# Mutating a helical minibinder against 5-hydroxyisourate hydrolase

The surface this binder covered was a stretch of β-strands and neighboring loops on a bacterial 5-hydroxyisourate hydrolase, where hydrophobic side chains sat among polar ones and exposed backbone. The binder was a helical protein of 81 residues. All structures and binding outcomes here were predicted from models of the complex, and none was measured.

Target sequence: MRNPILILLILFSTFIQAQEKYQLSSHILDISQGKPAPNVKIALSKQDKNQNWVLIDEKYTDNNGRIKDFLKEESNKNNNGVYKLTFYITPYFEKLKQKTFYPFIEVVFEIKDNQHYHIPITLSPYGYSTYRGN

Starting binder: SPEERARARAYRRLYRSLRLLASGNYTPREARRAVRSLRDAARQGFPEAFPIVLAVLHLRLDPAKLREIFRVIEEVLTEDD

Structure prediction before any mutation:
């Protein structure tokens, strides 16, 4: 019985079937270093009907400074609403022995459709910019 | 001094990149090259390269062009070279 190949094919097919889609991504670009910013915590919050922030998720940027898996897409459900990303950049700059006057950076935005949203920031100790990317 | 000459070279690269990007008139290859020059300056110890250029670009370019340049920055700073 040739179980190893069949087992690999079954595991591969279940892995493909479990592939999840995410509607929101972020990216931190340290423009003062000319590099991405890895291992930075980003918190995602959604505004409720009382205009309070409810924490949805918290993740760390990968080696390329990215988070790709915010806001899981689910059938018959949309993620429309007002959201906030909180970038906890102080520990990152402390490891670089750099001072910043930003204790954290918040970016508020609205999701109004089923398109993908990419919200990166360009970061330095003294300034940042944000934009809707692709 | 060698340090002064290195700084002068970095500022000349910064100026060339700024002129091109602020013109709004460039090919995608030219934009990537300009952003790579800024990246290299930052990596070589000139952290002000991008902040200076971006401050001027915010004054000169409309939002669509700025978004285009930020996309190039994202691509260039994460490419494996």
């Amino acid at each position: 019985m040739r179980n190893p190949i069949l087992i690999l094919l079954i595991l591969f097919s279940t892995f493909i079937q479990a592939q999840e889609k995410y509607q929101l991504s972020s990216h931190i670009l340290d423009i003062s270093q000319g590099k991405p910013a890895p291992n930075v915590k980003i918190a995602l919050s959604k505004q409720d009907k009382n205009q309070n922030w409810v924490l949805i998720d918290e993740k760390y940027t990968d080696n390329n400074g990215r988070i790709k898996d915010f806001l899981k897409e689910e059938s018959n459900k949309n993620n429309n609403g007002v959201y906030k990303l909180t970038f906890y950049i102080t520990p990152y700059f402390e490891k670089l022995k750099q001072k910043t006057f930003y204790p954290f950076i918040e970016v508020v935005f609205e999701i109004k459709d089923n398109q993908h949203y990419h919200i990166p920031i360009t970061l330095s100790p003294y300034g940042y910019s944000t934009y809707r990317g692709n | 001094s060698p340090e002064e000459r290195a700084r002068a070279r970095a500022y000349r690269r910064l100026y060339r990149s700024l002129r091109l990007l602020a013109s709004g008139n460039y090919t995608p290859r030219e934009a990537r090259r300009a952003v790579r020059s800024l990246r290299d300056a930052a990596r070589q110890g000139f952290p002000e390269a991008f902040p200076i250029v971006l401050a001027v670009l915010h004054l000169r370019l409309d939002p669509a062009k700025l978004r285009e340049i930020f996309r190039v920055i994202e691509e260039v700073l994460t490419e494996d070279d």

Binder helices 2 and 3 lay against the target's I31–G34 segment, while helix 4 ran across the strands from H27 and L29 to T122 and Y131. Each trial was compared with the parent sequence, meaning the best design up to that point.

## Trial 1: F50->Y

Binder F50, in helix 3, rested against target I31. Adding a hydroxyl to its ring with F50->Y was predicted to destabilize binding, and the mutation was dropped.

The tyrosine still met I31, and binder P51 gained contact with target Y126. These contacts do not explain the loss, though a hydroxyl may be awkward to accommodate beside a hydrophobic partner.

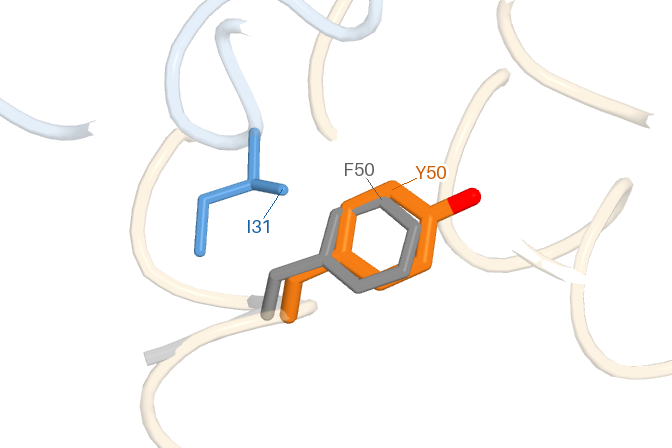
F50->Y beside target I31, with the old side chain in gray, the new one in orange and the target in blue. Only one of the repeated predictions is pictured each time, with dashes for its possible hydrogen bonds; the description keeps to bonds found in a majority of the models.

## Trial 2: F70->H

Binder F70, in helix 4, lay against target T122 and Y131. For F70->H, the computed call was no real difference, so the parent sequence stayed.

The smaller, more polar ring kept Y131 but lost T122. Binder R67 lost a hydrogen bond to the backbone of target G133, but also moved away from the like-charged target R132. These changes may have offset each other.

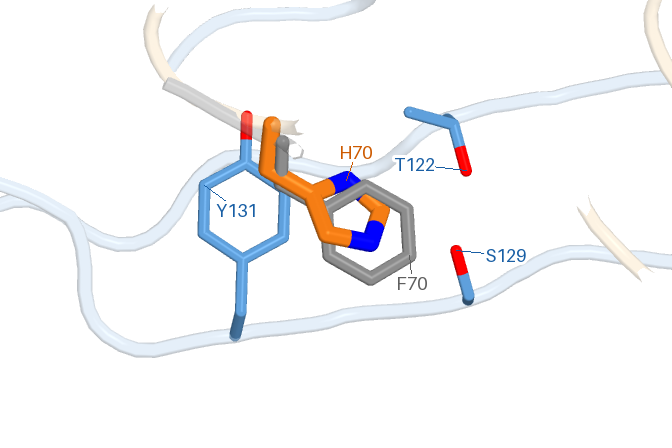
F70->H with target T122, S129 and Y131.

## Trial 3: A42->N, R43->H, F50->L and F70->L

In helix 2, binder A42 grazed target I31–G34, and R43 hydrogen-bonded to the G34 backbone. The binder's F50 and F70 leaned on target I31 and on T122 and Y131, respectively. Were these four mutations adopted, the target would be held far more weakly, the prediction said, and they were discarded.

No reliable binding pose emerged. Shrinking both aromatic side chains while altering helix 2 may have removed too much support, but the effects could not be separated.

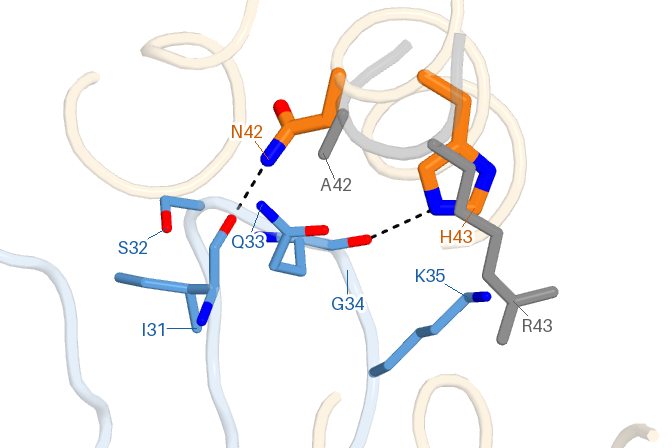
A42->N and R43->H along target I31–K35.

## Trial 4: P51->E, R67->Q, E74->D and T78->S

Binder P51 touched target I31, and R67 hydrogen-bonded to the backbone of R132 and G133. In helix 4, E74 bonded to target H27 and H118 and lay against L29 and P120, while T78 touched H27 and P36 and bonded to R66. The set left the modelled hold looser than that of the parent sequence and was not kept.

E51 touched I31 and target S124, binder L54 reached I31, and Q67 kept the R132 bond. The shorter D74 retained H27 and L29 and formed a salt bridge with R66, but lost H118 and P120. S78 kept only its R66 bond. Thinner contact along helix 4 plausibly outweighed the gains.

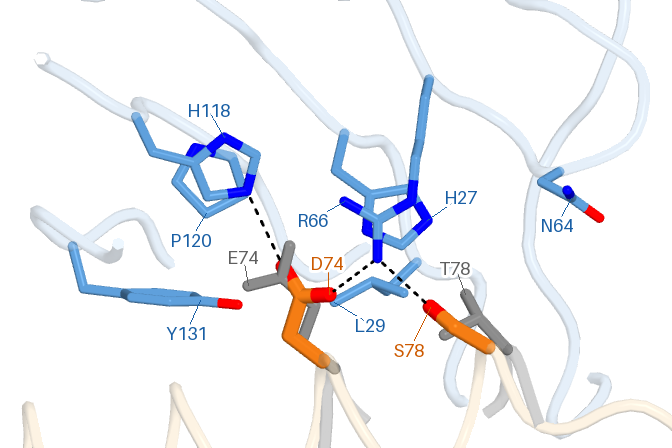
E74->D and T78->S near target H27, L29, R66 and H118.

## Trial 5: P47->T, F70->M, I73->F and E74->L

Binder P47 sat against target S32, and I73 skimmed L29 and I31. F70 covered target T122 and Y131, and E74 bonded to H27 and H118. The computed verdict was strongly destabilizing for binding, so none was carried forward.

The model found no convincing placement for the binder. Leucine cannot replace glutamate's hydrogen bonds, and a ring at position 73 might crowd the interface, but neither idea was tested alone.

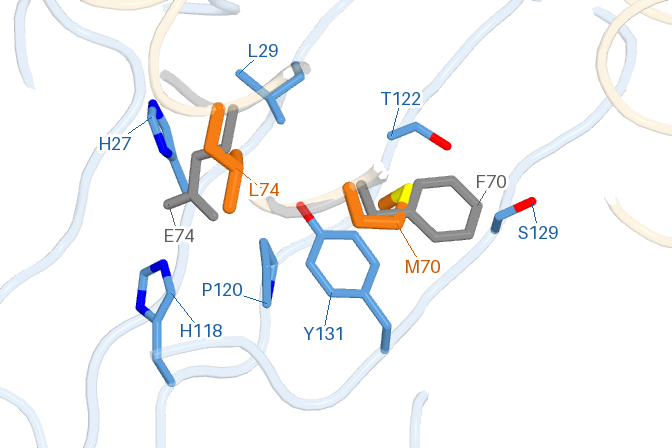
E74->L and F70->M, overlaid on the parent's pose, near target H27, H118, T122 and Y131.

## Trial 6: L77->N

Binder L77, in helix 4, nestled against target L29, I31 and G34. The prediction called L77->N much worse, and leucine stayed.

This mutation alone left the binder without a dependable pose. Asparagine is close to leucine in size, so the likely problem was polarity: its amide would give up water to face hydrophobic side chains with no hydrogen bonds to offer.

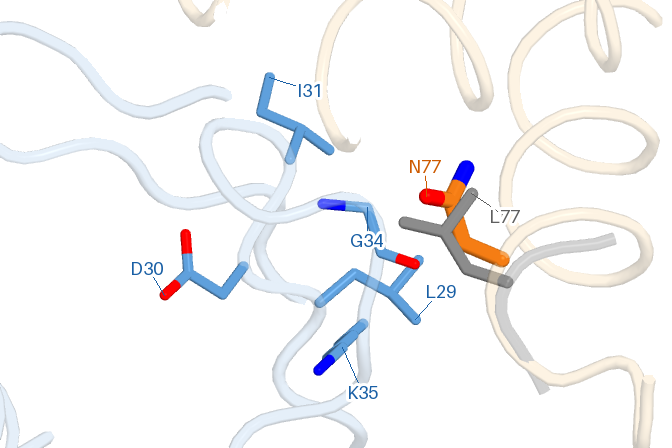
L77->N among target L29, I31 and G34.

## Trial 7: P51->S, R67->K, E74->A and L77->V

Binder P51 and L77 both touched target I31, with L77 also on L29 and G34. R67 bonded to the backbone of target R132 and G133, and E74 to H27 and H118. With these mutations in place, the target was expected to be held about as tightly, and the parent sequence was retained.

S51 only brushed I31 and target Y126, K67 rested on G133, and A74 touched just L29. V77 left I31 but met L29, G34, K35 and P36. Valine may have preserved enough hydrophobic contact, and the hydrogen bonds of E74 appeared dispensable in this combination.

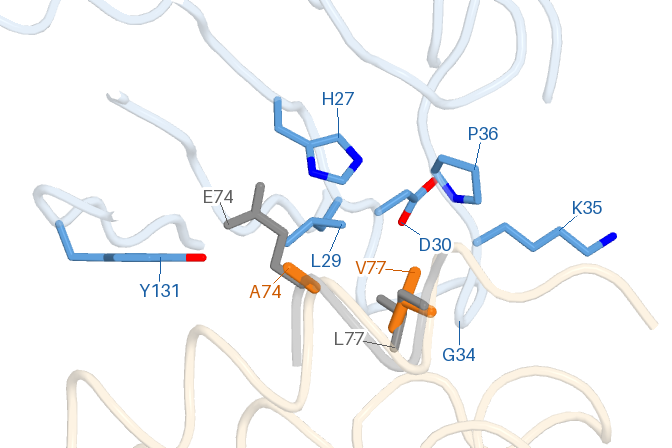
L77->V and E74->A near target H27, L29 and G34–P36.

## Trial 8: P51->E

Binder P51, in helix 3, lay against target I31. On its own, P51->E left the predicted hold tighter, and this variant became the parent sequence.

The glutamate formed a hydrogen bond with target S124. Its longer, polar side chain probably helped by reaching a part of the surface that proline could not. The same mutation had been in the weaker set of trial 4, where its companions apparently masked the benefit.

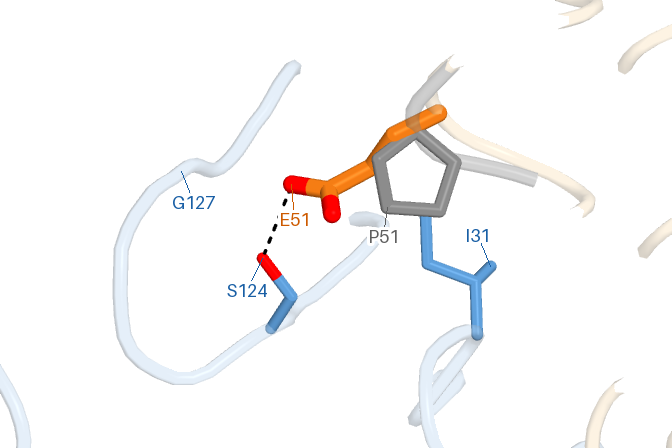
P51->E with target I31, S124 and G127.

## Trial 9: A42->D, L54->T, F70->Y and E74->A

Binder A42 lay lightly against target I31–G34, and L54 just reached I31. F70 touched target T122 and Y131, while E74 bonded to H27 and H118. This variant was predicted to destabilize binding severely and was set aside.

It yielded no trustworthy complex. E74->A had been tolerated in trial 7, which casts some suspicion on the other mutations, such as the charge placed near the target's loop at position 42. The background differed, however, and no cause was isolated.

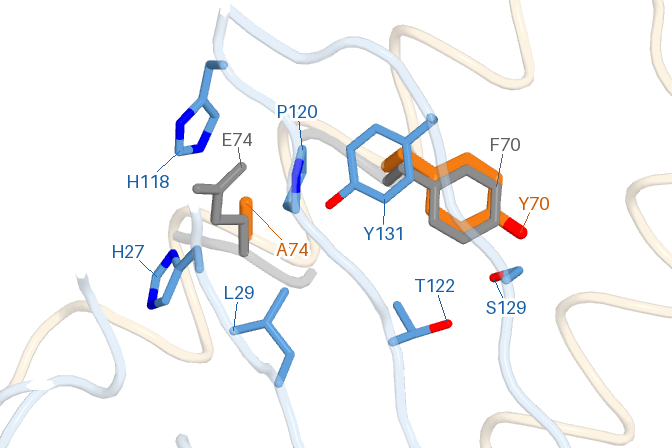
F70->Y and E74->A, superimposed on the parent's pose, near target H27, H118, T122 and Y131.

## Trial 10: P47->G

Binder P47, in helix 3, rested on target S32. The modelled call on P47->G was essentially no difference, and proline remained.

Glycine made only faint contact with I31 and S32. Binder E51 exchanged its S124 hydrogen bond for close contact with I31 and S124, and binder L54 reached target T122. Small adjustments along the helix may have made up for the missing ring.

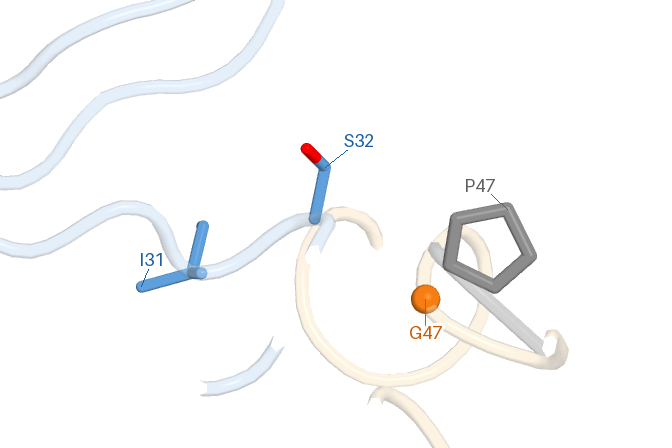
P47->G beside target I31 and S32.

## Trial 11: A42->W, F50->L, R67->H and R71->K

Binder A42 skirted target I31–G34, and F50 pressed on I31. In this parent sequence, binder R67 and R71 were only marginally in touch with target R132 and N134, respectively. Adopting the set was expected to weaken the hold on the target greatly, so it was rejected.

No credible pose was found. Tryptophan might not fit where alanine had been so near the loop, although the other mutations could also have contributed.

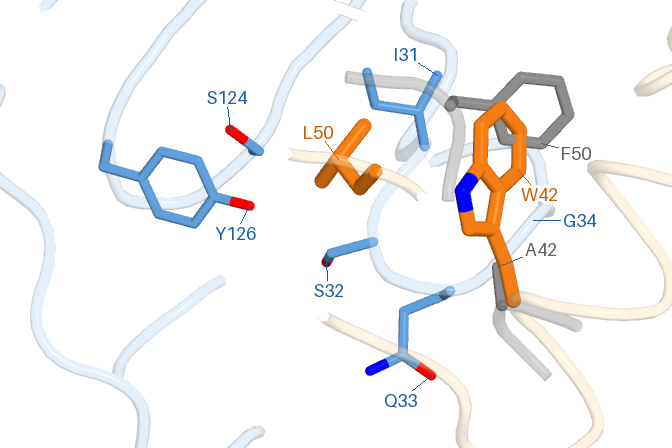
A42->W and F50->L near target I31–G34, S124 and Y126.

## Trial 12: A42->V, F50->M, E51->I and E74->M

Binder A42 and F50 flanked target I31, while E51 hydrogen-bonded to S124 and E74 to H27 and H118. These mutations left the computed hold far looser than that of the parent sequence, and they went no further.

The binder had no well-defined position on the target. Both glutamates had given way to hydrophobic side chains, suggesting that extra greasy surface was a poor substitute here, though the changes at 42 and 50 could equally have been responsible.

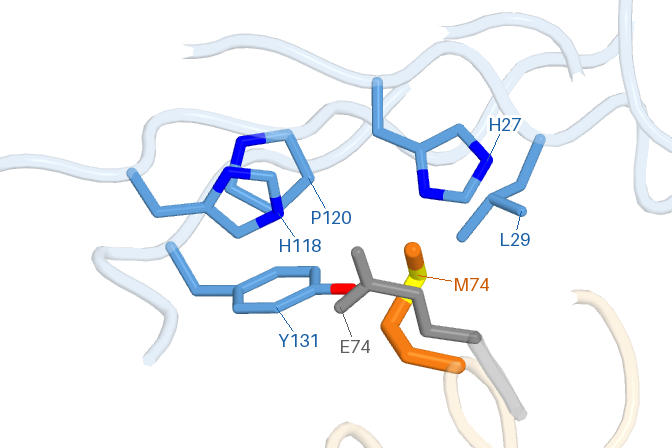
E74->M, placed on the parent's pose, near target H27, L29 and H118.

## Trial 13: Y11->E, I52->K, F70->H and T78->S

Binder Y11, in helix 1, and I52, in helix 3, had no lasting contact with the target. F70 lay on target T122 and Y131, and T78 touched H27 and P36 and bonded to R66. The predicted verdict was stabilizing for binding, and all four mutations entered the parent sequence.

H70 hydrogen-bonded to T122, lay against T122, S129 and Y131, and bonded to Y131 through backbone. Binder H58 gained a hydrogen bond to S129, and E51 traded its S124 bond for contact with I31 and S124. S78 only grazed its neighbors, while E11 and K52 stayed off the interface.

The new polar network is a plausible explanation. However, F70->H alone had been neutral on the starting design, so no single mutation can take the credit.

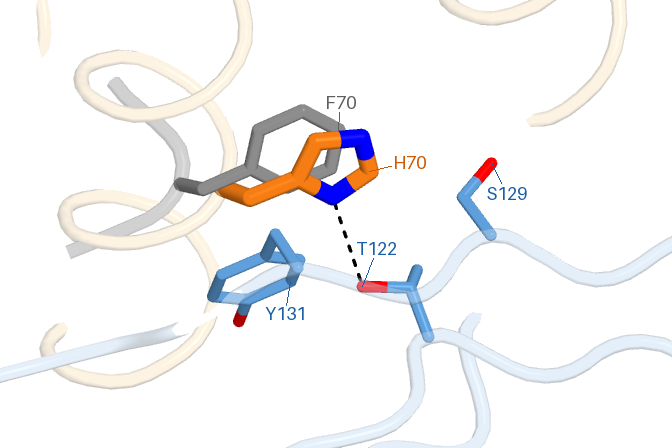
F70->H alongside target T122, S129 and Y131.

## Trial 14: R71->E

Binder R71, in helix 4, made glancing contact with target Y131 and N134. Reversing its charge with R71->E drew a predicted call of little difference, and arginine was kept.

The glutamate hydrogen-bonded to N134. Such a bond at the edge of an interface may be worth little, since water can satisfy both partners about as well.

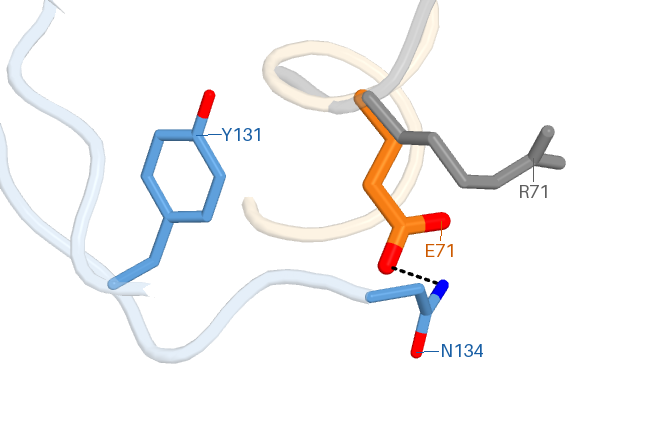
R71->E near target Y131 and N134.

## Trial 15: S17->A

Binder S17, in helix 1, had no consistent contact with the target. With S17->A, the target was expected to be held about equally tightly, so the parent sequence was unchanged.

Alanine also stayed clear of the target. It generally suits helices better than serine, but any such benefit did not show in the predicted binding.

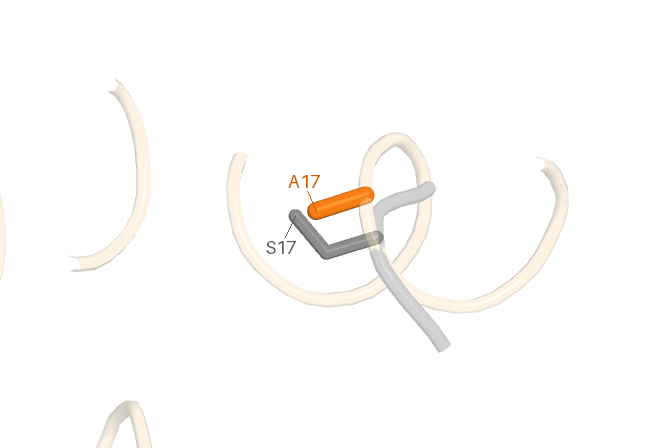
S17->A, with no target residue close enough to be drawn.

## Trial 16: A42->N

Binder A42, in helix 2, only brushed target I31, S32, Q33 and G34. A42->N left the modelled hold much looser and was not adopted.

Asparagine kept only a faint contact with S32. Binder R43 lost its bond to the G34 backbone, P47 came off S32, and H70 lost its bond to T122. The larger side chain probably pushed the binder away from the loop. That would fit the much weaker predictions for the sets containing asparagine, aspartate, tryptophan or valine here.

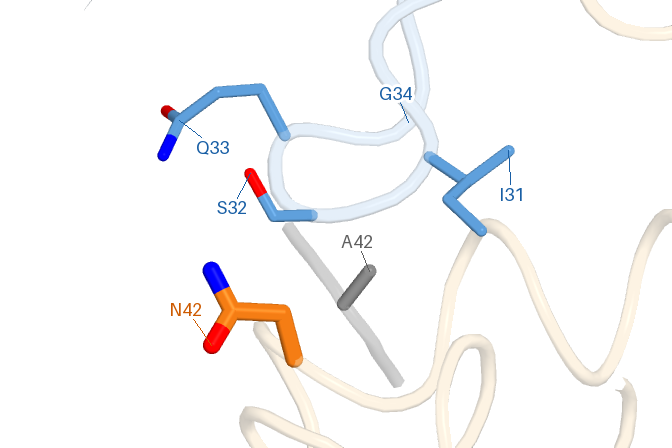
A42->N against target I31–G34.

## Trial 17: R43->N, E51->D, E74->Y and L77->K

Binder R43 bonded to the backbone of target G34, and E51 touched I31 and S124. E74 bonded to target H27 and H118 and formed a salt bridge with R66, while L77 covered L29, I31, G34 and K35. The combination was computed to be highly destabilizing for binding and was discarded.

The model could not settle on a pose. Lysine at the hydrophobic position 77 is a natural suspect after trial 6, but three other interface residues changed with it.

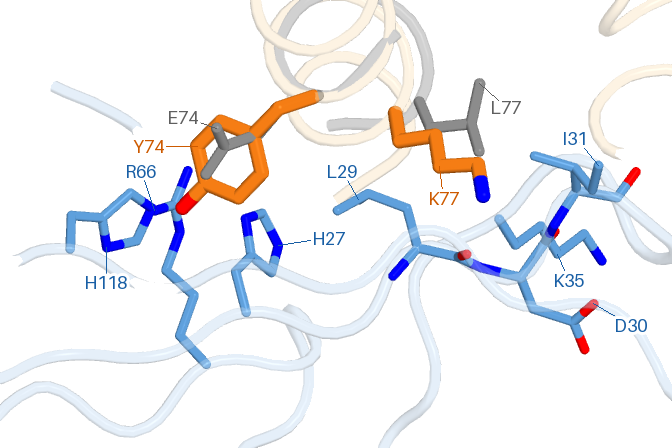
E74->Y and L77->K, laid over the parent's pose, near target H27, L29, I31 and R66.

## Trial 18: S78->A

Binder S78, in helix 4, sat in loose contact with target H27, L29, P36 and R66. The predicted call for S78->A was worse, and serine stayed.

Alanine still grazed H27, P36 and R66, so the contacts explain little. A hydroxyl, which both serine and the original threonine carry, may suit the polar surroundings of H27 and R66.

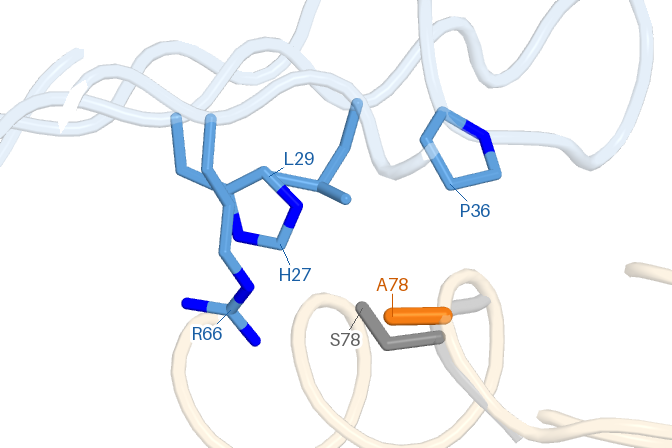
S78->A with target H27, L29, P36 and R66.

## Trial 19: R43->E

Binder R43, in helix 2, donated a hydrogen bond to the backbone of target G34. Were R43->E adopted, the target would be held far more weakly according to the model, so arginine was retained.

Glutamate, which cannot normally donate that bond, lay against target K35 instead. Binder E51 regained its S124 bond but left I31, and H58 and H70 lost their bonds to S129 and T122. Losing the anchor on the loop probably shifted the whole binder.

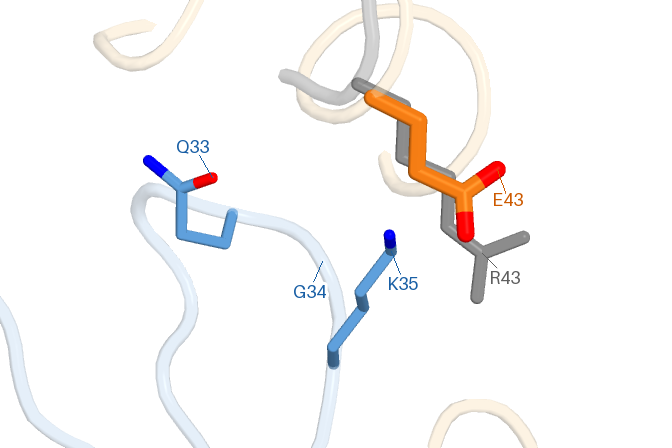
R43->E beside target Q33, G34 and K35.

## The resulting design

The best design overall came from trial 13 and carried Y11->E, P51->E, I52->K, F70->H and T78->S. It was predicted to bind far better than the starting design, with a confidently modelled interface.

Final binder: SPEERARARAERRLYRSLRLLASGNYTPREARRAVRSLRDAARQGFPEAFEKVLAVLHLRLDPAKLREIHRVIEEVLSEDD

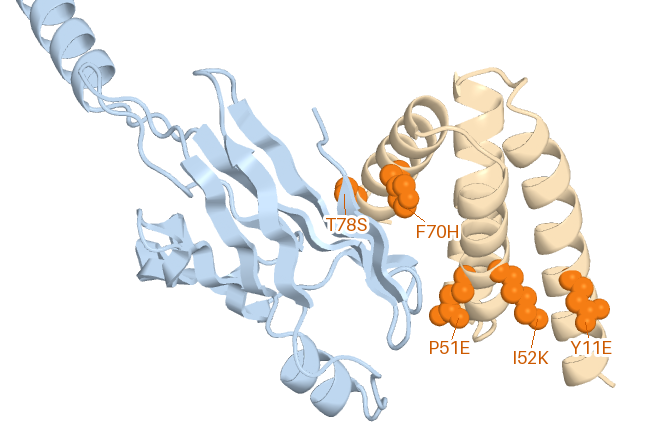
The whole final complex, with the target in pale blue, the binder in pale orange and the side chains that differ from the start as orange spheres.

## What this target wants from a binder

The predictions favored hydrophobic cover for target L29 and I31, supplied by leucine at binder position 77 and phenylalanine at 50, with support from L54. Along the target's I31–G34 segment, they favored a close approach, with a small alanine at 42 and an arginine at 43 bonding to the G34 backbone.

Around that center, the models favored polar side chains. Glutamate at binder position 51 reached target S124, though its hydrogen bond came and went. Binder H58 and H70 met target S129, T122 and Y131, with histidine at 70 part of a gain only in combination. Binder E74 engaged target H27, H118 and R66, although alanine was tolerated there in one set, and serine was preferred to alanine at 78. Binder positions 17, 47 and 71 accepted the single mutations tried with little predicted effect.

The changes to avoid, on these predictions, were a polar residue at binder position 77, more bulk at 42, an acid at 43, tyrosine at 50 and loss of the hydroxyl at 78.